Client: A tryptophan on a helix, with hydrophobic neighbours and several arginines nearby, marks the site on my target, an integrase from Pseudomonadota. The binder is a nanobody.

Target: MIRFGPHIRLTRRETERFKLITDLEPVGIRTLADLDAYIAQCKAHYWGVSRDTQFLHWLIDREYQKCRSAA

Starting nanobody: QVQLVESGGGLVQAGGSLRLSCAASGFPDDDYLANWFRRAPGKEREFVAAIDIELGPTFYTDSVQGRFTISRDHAKNTVSLQMNSLRPEDTAVYYCAALVYDDGRITLYWGQGTRVTVSA

Co-folded model of the target and the binder:
Amino acid sequence: MIRFGPHIRLTRRETERFKLITDLEPVGIRTLADLDAYIAQCKAHYWGVSRDTQFLHWLIDREYQKCRSAA
Amino acid sequence: QVQLVESGGGLVQAGGSLRLSCAASGFPDDDYLANWFRRAPGKEREFVAAIDIELGPTFYTDSVQGRFTISRDHAKNTVSLQMNSLRPEDTAVYYCAALVYDDGRITLYWGQGTRVTVSA
Repeated sequence: MIRFGPHIRLTRRETERFKLITDLEPVGIRTLADLDAYIAQCKAHYWGVSRDTQFLHWLIDREYQKCRSAA
Repeated sequence: QVQLVESGGGLVQAGGSLRLSCAASGFPDDDYLANWFRRAPGKEREFVAAIDIELGPTFYTDSVQGRFTISRDHAKNTVSLQMNSLRPEDTAVYYCAALVYDDGRITLYWGQGTRVTVSA
């Protein structure tokens, strides 16, 4: 992701990946708090303890880590 | 051209260990998931393990958690599956697979498979 002071912008690649994984497009992501809220929304939408749900949450967390690690 | 080639399959007694390897080539970078799947006789292919090649986190199906370890070697471009405490129900053809995000699509590449037989 791209950082500008307290603001962020997801790249096109990052936006596409989140949409592919969750089927929920990240819209209006301008701060880390917005991104955290989007992640929480996705995990709340796909709630449960099945292995498929746990794998989906793992994929979401992996993409979140990749966004945070990008300079 | 993405290529995945498995090796290390064979016959082993229950309680034994086996290490599978997957030689991975043709990827433009480390931004992909490597996976192991297996197909037992008369069953559909099932997920076994995944590793994020770039970051290292792993994920396992319940039946292998604590017994199998997926790992990567960046220098050799290989992915391995260490299988310990093997059971007869682990008998299957094991497939290396790579999940790649490209051009707004998910593409899954498959190896040819390697046969593992666990005798009682």

How are its variants judged?

Consultant: Every structure and outcome here comes from computation, not measurement. Each trial is compared with the reference, the best design so far. Numbering is sequential along each chain and follows no antibody scheme.

Client: What does L108Y do? That leucine, in the binder's CDR3, has no steady contact with the target.

Consultant: Predicted affinity is essentially unchanged, so the starting design remains the reference. The variant cannot be placed reliably, leaving the tyrosine's contacts unknown.

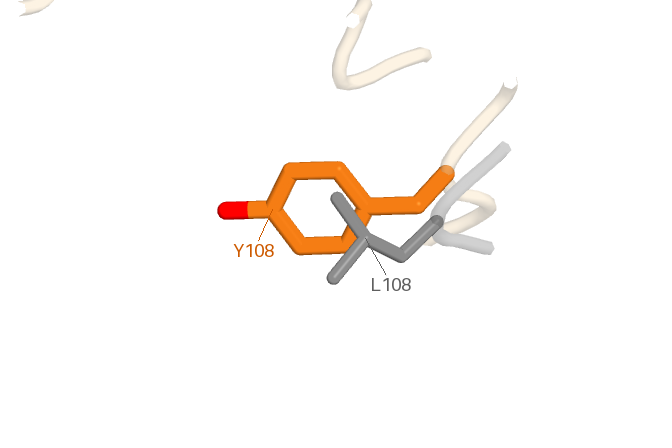
L108Y has no target residue near enough to draw; close-ups show old side chains in gray, new ones in orange and target residues in blue. Here and below, any dashes link polar atoms that lie close in one sampled model; a bond that most other predictions lack is treated as absent in the text.

Client: And L33Q in CDR1, where leucine rests against the target's W58 and R62?

Consultant: Predicted affinity falls. No dependable pose emerges, but a polar amide is probably a poorer partner for the tryptophan ring and the arginine's hydrocarbon stem.

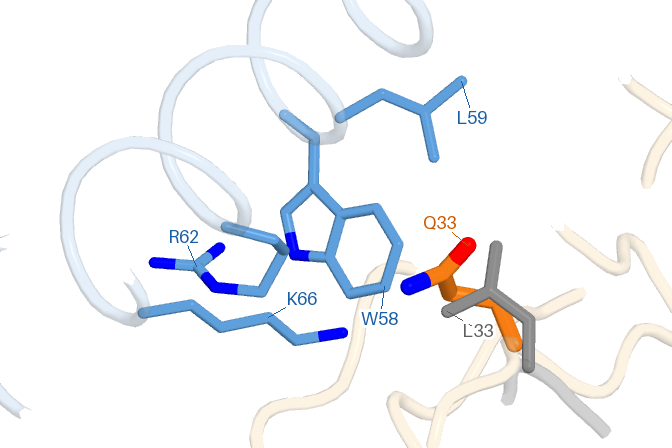
L33Q with target W58, L59, R62 and K66.

Client: F59 in CDR2 lies against target R51, Q54, F55 and W58. What about F59L?

Consultant: That substitution lowers predicted affinity. The new contacts are uncertain, though leucine presumably cannot cover this partly aromatic patch as a broad, flat ring does.

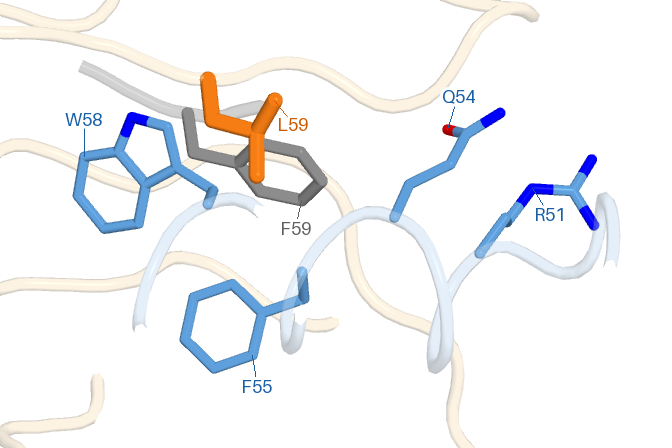
F59L beside target R51, Q54, F55 and W58.

Client: Y101 in CDR3 meets target R17 and I21 and hydrogen-bonds to R62. How does Y101N fare?

Consultant: Predicted affinity drops, and the binding geometry is unresolved. Short, polar asparagine likely gives up the nonpolar contact around I21.

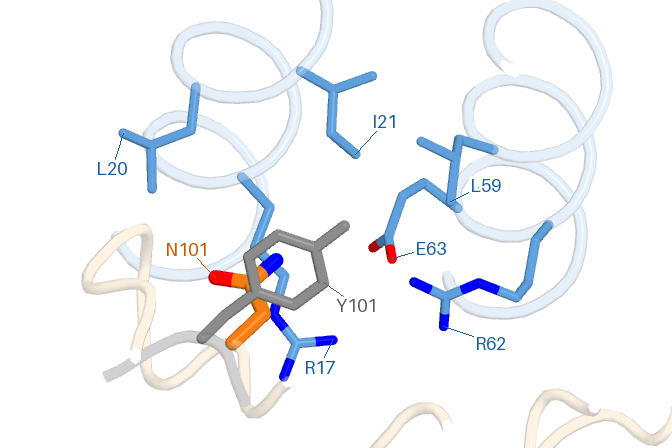
Y101N, overlaid on the reference pose, with target R17, L20, I21 and R62.

Client: What if that same tyrosine becomes arginine, Y101R?

Consultant: Here too predicted affinity falls, with no trustworthy pose. Arginine has length, but would plausibly bring positive charge too near the target's R17 and R62.

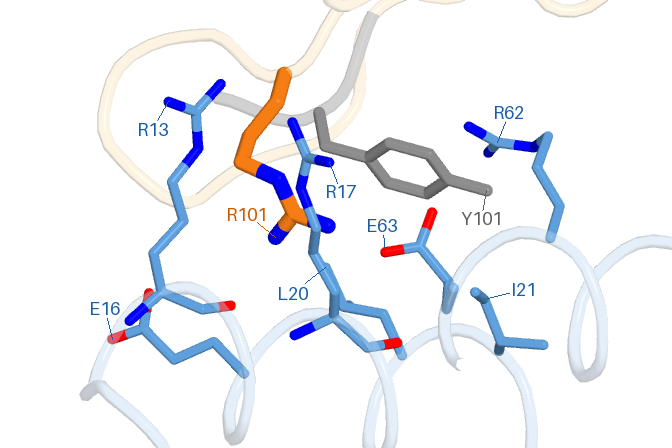
Y101R, overlaid on the reference pose, with target R13, R17, I21 and R62.

Client: P57 in CDR2 sits against target W58. What happens with P57S?

Consultant: Predicted affinity rises, and this becomes the reference. Serine keeps the contact with W58 and adds a hydrogen bond to it, while binder L55 reaches target Q65. The new bond may explain the gain, as may freeing the backbone from proline's ring.

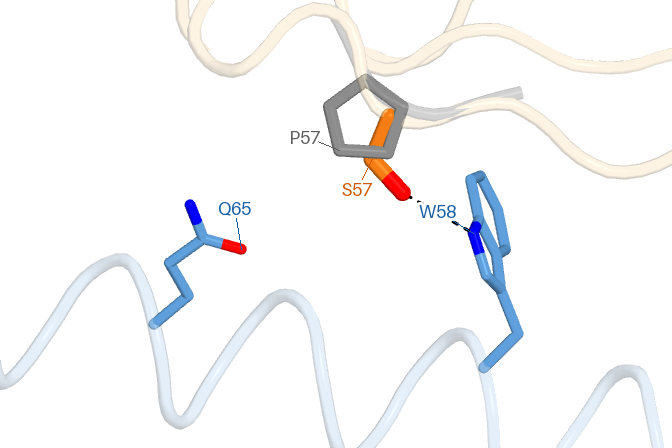
P57S with target W58 and Q65.

Client: Now take D52Q with D103P. D52 in CDR2 leans on target R62 and forms salt bridges with R62 and K66; D103 in CDR3 only grazes target E16.

Consultant: Predicted affinity falls sharply, and no reliable complex is modelled. Lost salt bridges could be responsible, or a proline constraining CDR3; the pair does not separate them.

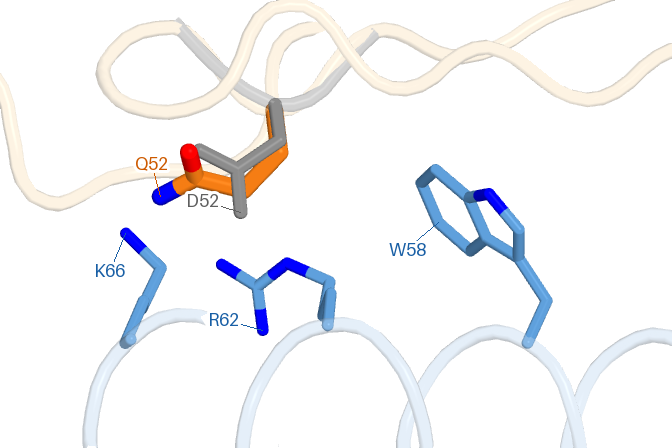
D52Q, overlaid on the reference pose, with target W58, R62 and K66.

Client: How about Y32N with S57G? Y32 in CDR1 brushes target R62, and S57 has its packing and hydrogen bond with W58.

Consultant: There is a large fall in predicted affinity, and the pose is undetermined. Glycine removes the hydroxyl and may loosen CDR2, while the tyrosine might be supporting CDR1's shape.

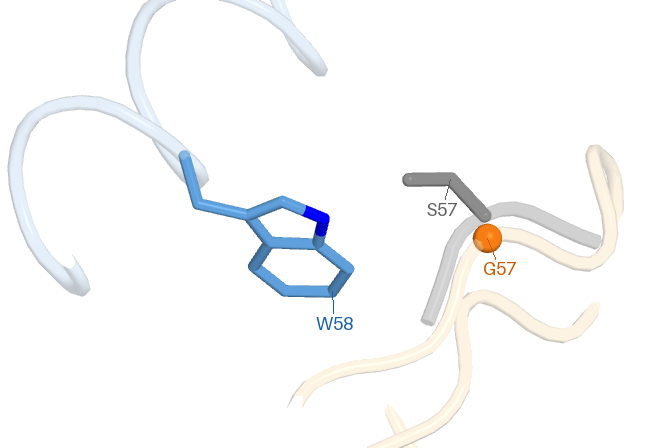
S57G next to target W58.

Client: And A50M with F59N, both in CDR2? A50 touches target W58, and F59 covers the patch of R51, Q54, F55 and W58.

Consultant: Predicted affinity drops steeply. Without a credible pose I can only infer that losing the ring hurts, as F59L suggests, and that methionine may crowd W58.

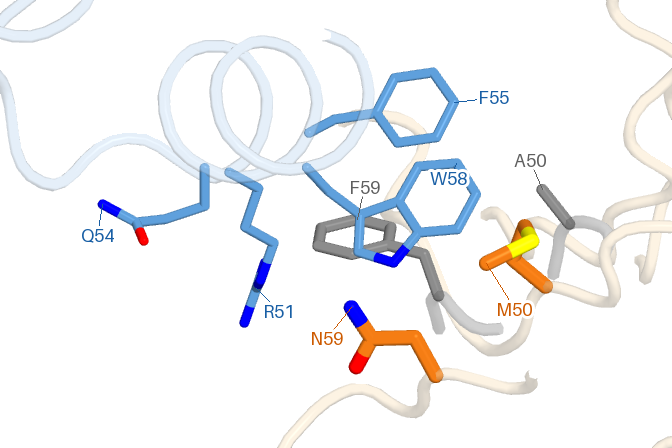
A50M and F59N with target R51, Q54, F55 and W58.

Client: What of L33V with L108Y? L33 lies on target W58 and R62, while L108 has no regular partner.

Consultant: Predicted affinity rises, and both substitutions join S57 in the reference. V33 keeps both contacts, and Y108 skims target F55. Binder F47 now meets R51 and binder D52 meets W58. In exchange, S57 loses its packing against W58, and target R51 loses its backbone hydrogen bond with binder Y60 and its packing with binder D62.

Since L108Y alone makes no difference in the starting design, I suspect the smaller valine lets the surfaces settle together, though it is not tested alone.

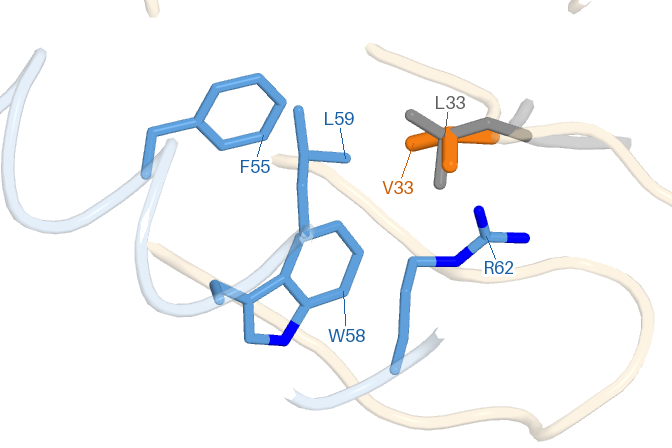
L33V with target F55, W58, L59 and R62.

Client: Consider Y101I with I106M in CDR3. Y101 contacts target R17, I21 and R62, and I106 rests on target L20.

Consultant: The pair raises predicted affinity and is carried forward. I101 nestles against R17, L20 and I21, with a backbone hydrogen bond to R17 but no bond to R62. M106 stays on L20. Binder L99 shifts from target F55 to L59, and binder D102 gains a salt bridge to R13. Binder D31 is no longer near the like-charged target E63, while binder L55 leaves R62.

Isoleucine seems to suit this nonpolar patch as asparagine and arginine do not, but methionine may share the credit.

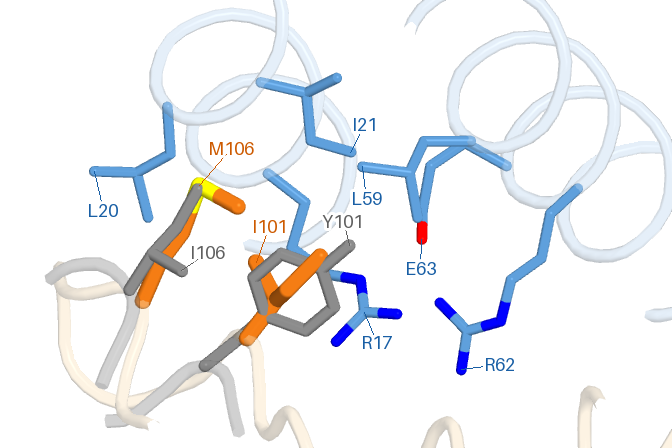
Y101I and I106M with target R17, L20, I21 and R62.

Client: What about D31E with D52S? D31 in CDR1 forms salt bridges with target R13, R17, R62 and K66. D52 bridges to the latter two and lies against W58 and R62.

Consultant: Predicted affinity holds about level, so the reference stays. E31 keeps only the R13 bridge, while S52 retains the packing and hydrogen-bonds to R62. Binder E54 adds a bridge to R62 and packing against K66, and L55 returns to R62, which may offset the losses.

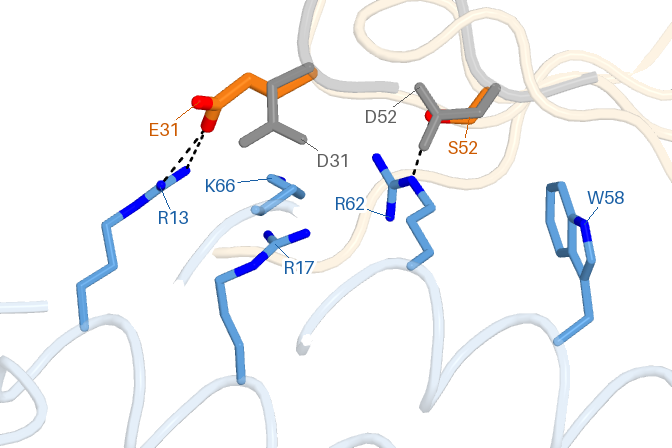
D31E and D52S with target R13, R17, W58, R62 and K66.

Client: And N35D with D102G? N35 in CDR1 lightly touches target F55, and D102 pairs with target R13.

Consultant: Little changes in predicted affinity, and neither substitution is kept. D35 remains at the edge of F55, G102 grazes L20, and binder G104 gains a backbone hydrogen bond to target E16. The R13 bridge appears either dispensable or compensated.

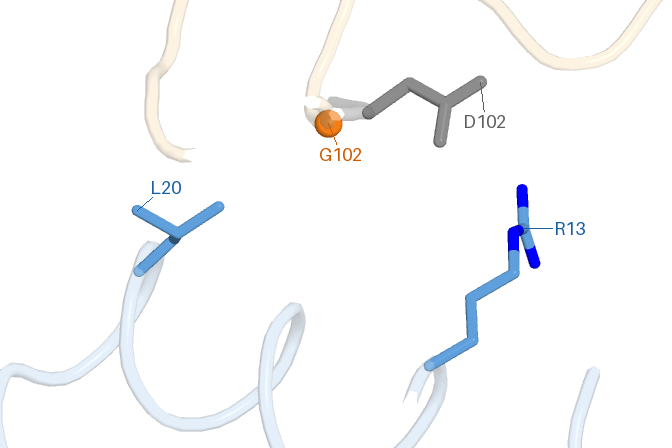
D102G with target R13 and L20.

Client: How does D31W with S57F fare? D31 has its salt bridges to the basic cluster, and S57 by now only brushes target W58.

Consultant: Predicted affinity falls a long way, with no convincing placement of the binder. Tryptophan cannot replace the charge pairing, and either bulky ring might obstruct the fit.

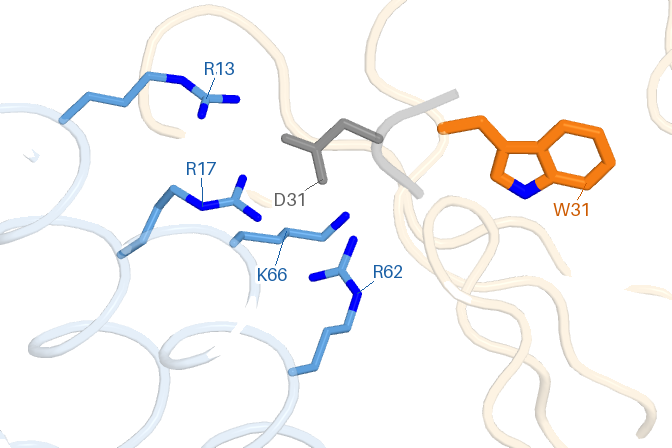
D31W, overlaid on the reference pose, with target R13, R17, R62 and K66.

Client: What about V33L with G104Y? V33 sits on target W58 and R62, and G104 in CDR3 just reaches target L20.

Consultant: This lowers predicted affinity. Both new residues keep those contacts, but binder L99 loses L59, I101 loses L20, and the bridge to R13 passes from D102 to D103. That fits a preference for valine at 33, although replacing glycine could itself reshape CDR3.

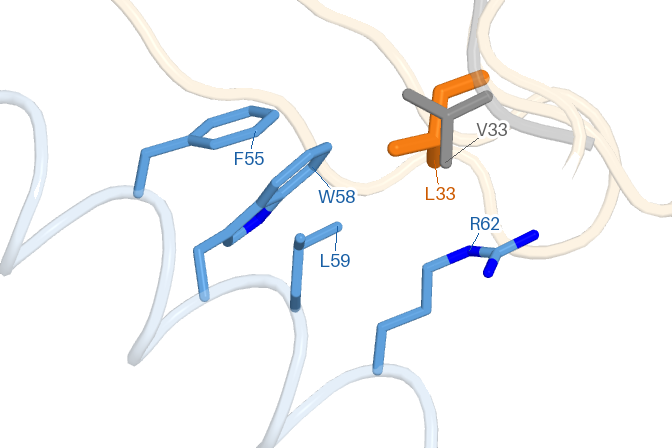
V33L with target F55, W58, L59 and R62.

Client: And D52R with L99F? D52 touches target W58 and pairs with R62 and K66, while L99 in CDR3 rests against target L59.

Consultant: Predicted affinity falls heavily. The contacts cannot be assigned, but arginine would likely be repelled by R62 and K66, and phenylalanine may be too large beside L59.

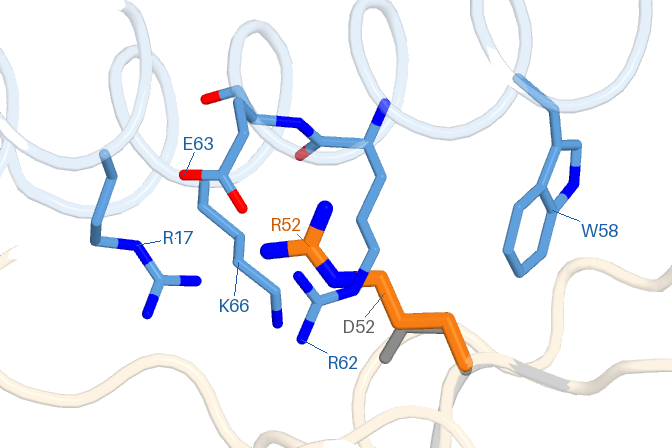
D52R, overlaid on the reference pose, with target R17, W58, R62 and K66.

Client: What about D52F with D102E? These aspartates bridge to target R62 and K66, and to R13, respectively.

Consultant: The result is a steep fall in predicted affinity. F52 lies against W58, R62 and K66 without salt bridges, and binder L55 loses K66. E102 preserves the R13 bridge, so suspicion rests mainly on a bulky ring that offers those charges no polar partner.

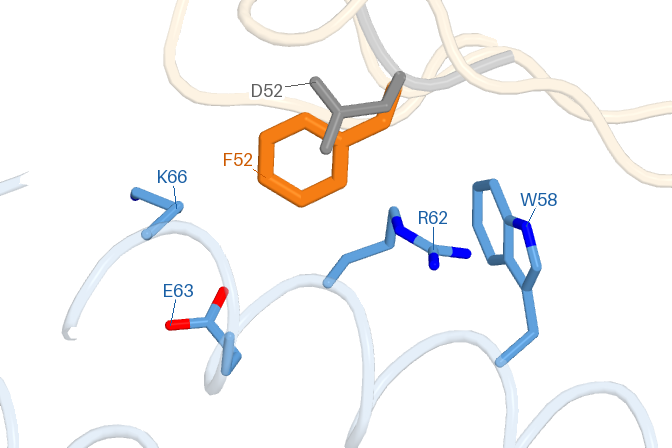
D52F with target W58, R62, E63 and K66.

Client: Which design comes out best overall?

Consultant: The one carrying L33V, P57S, Y101I, I106M and L108Y. Its predicted affinity is far above the starting design's, and its modelled interface is moderately confident.

Best design: QVQLVESGGGLVQAGGSLRLSCAASGFPDDDYVANWFRRAPGKEREFVAAIDIELGSTFYTDSVQGRFTISRDHAKNTVSLQMNSLRPEDTAVYYCAALVIDDGRMTYYWGQGTRVTVSA

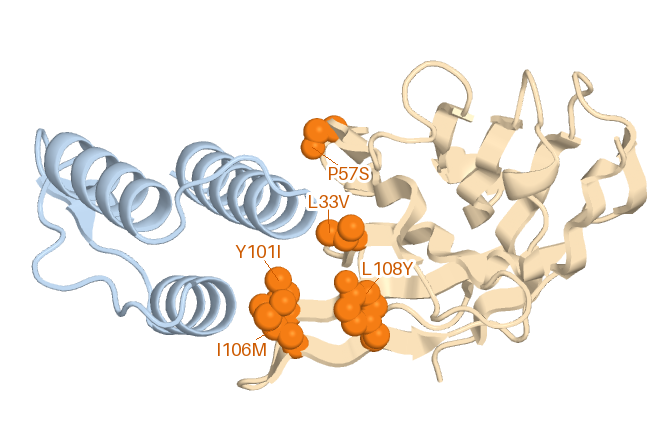
The whole final complex, with the target pale blue, the binder pale orange and side chains that differ from the start as orange spheres.

Client: So what does this target want from a binder?

Consultant: Around target F55 and W58, the predictions favor an aromatic ring at binder position 59 and compact residues nearby: valine at 33, alanine at 50 and serine at 57. Serine's hydrogen bond does not persist, so the final contacts leave its advantage unexplained. Against target L20 and I21, they favor nonpolar side chains, with isoleucine at 101 and methionine at 106 supported as a pair.

The target's R13, R17, R62 and K66 are met by acids at binder positions 31, 52, 54 and 102. Individual salt bridges appear negotiable, since E31 with S52 is tolerated, as is G102 with D35.

The predictions argue against glutamine at 33, losing the ring at 59, and asparagine or arginine at 101. On the less direct evidence of paired substitutions, they also disfavor tryptophan at 31, glycine or phenylalanine at 57, and larger or positively charged side chains at 52.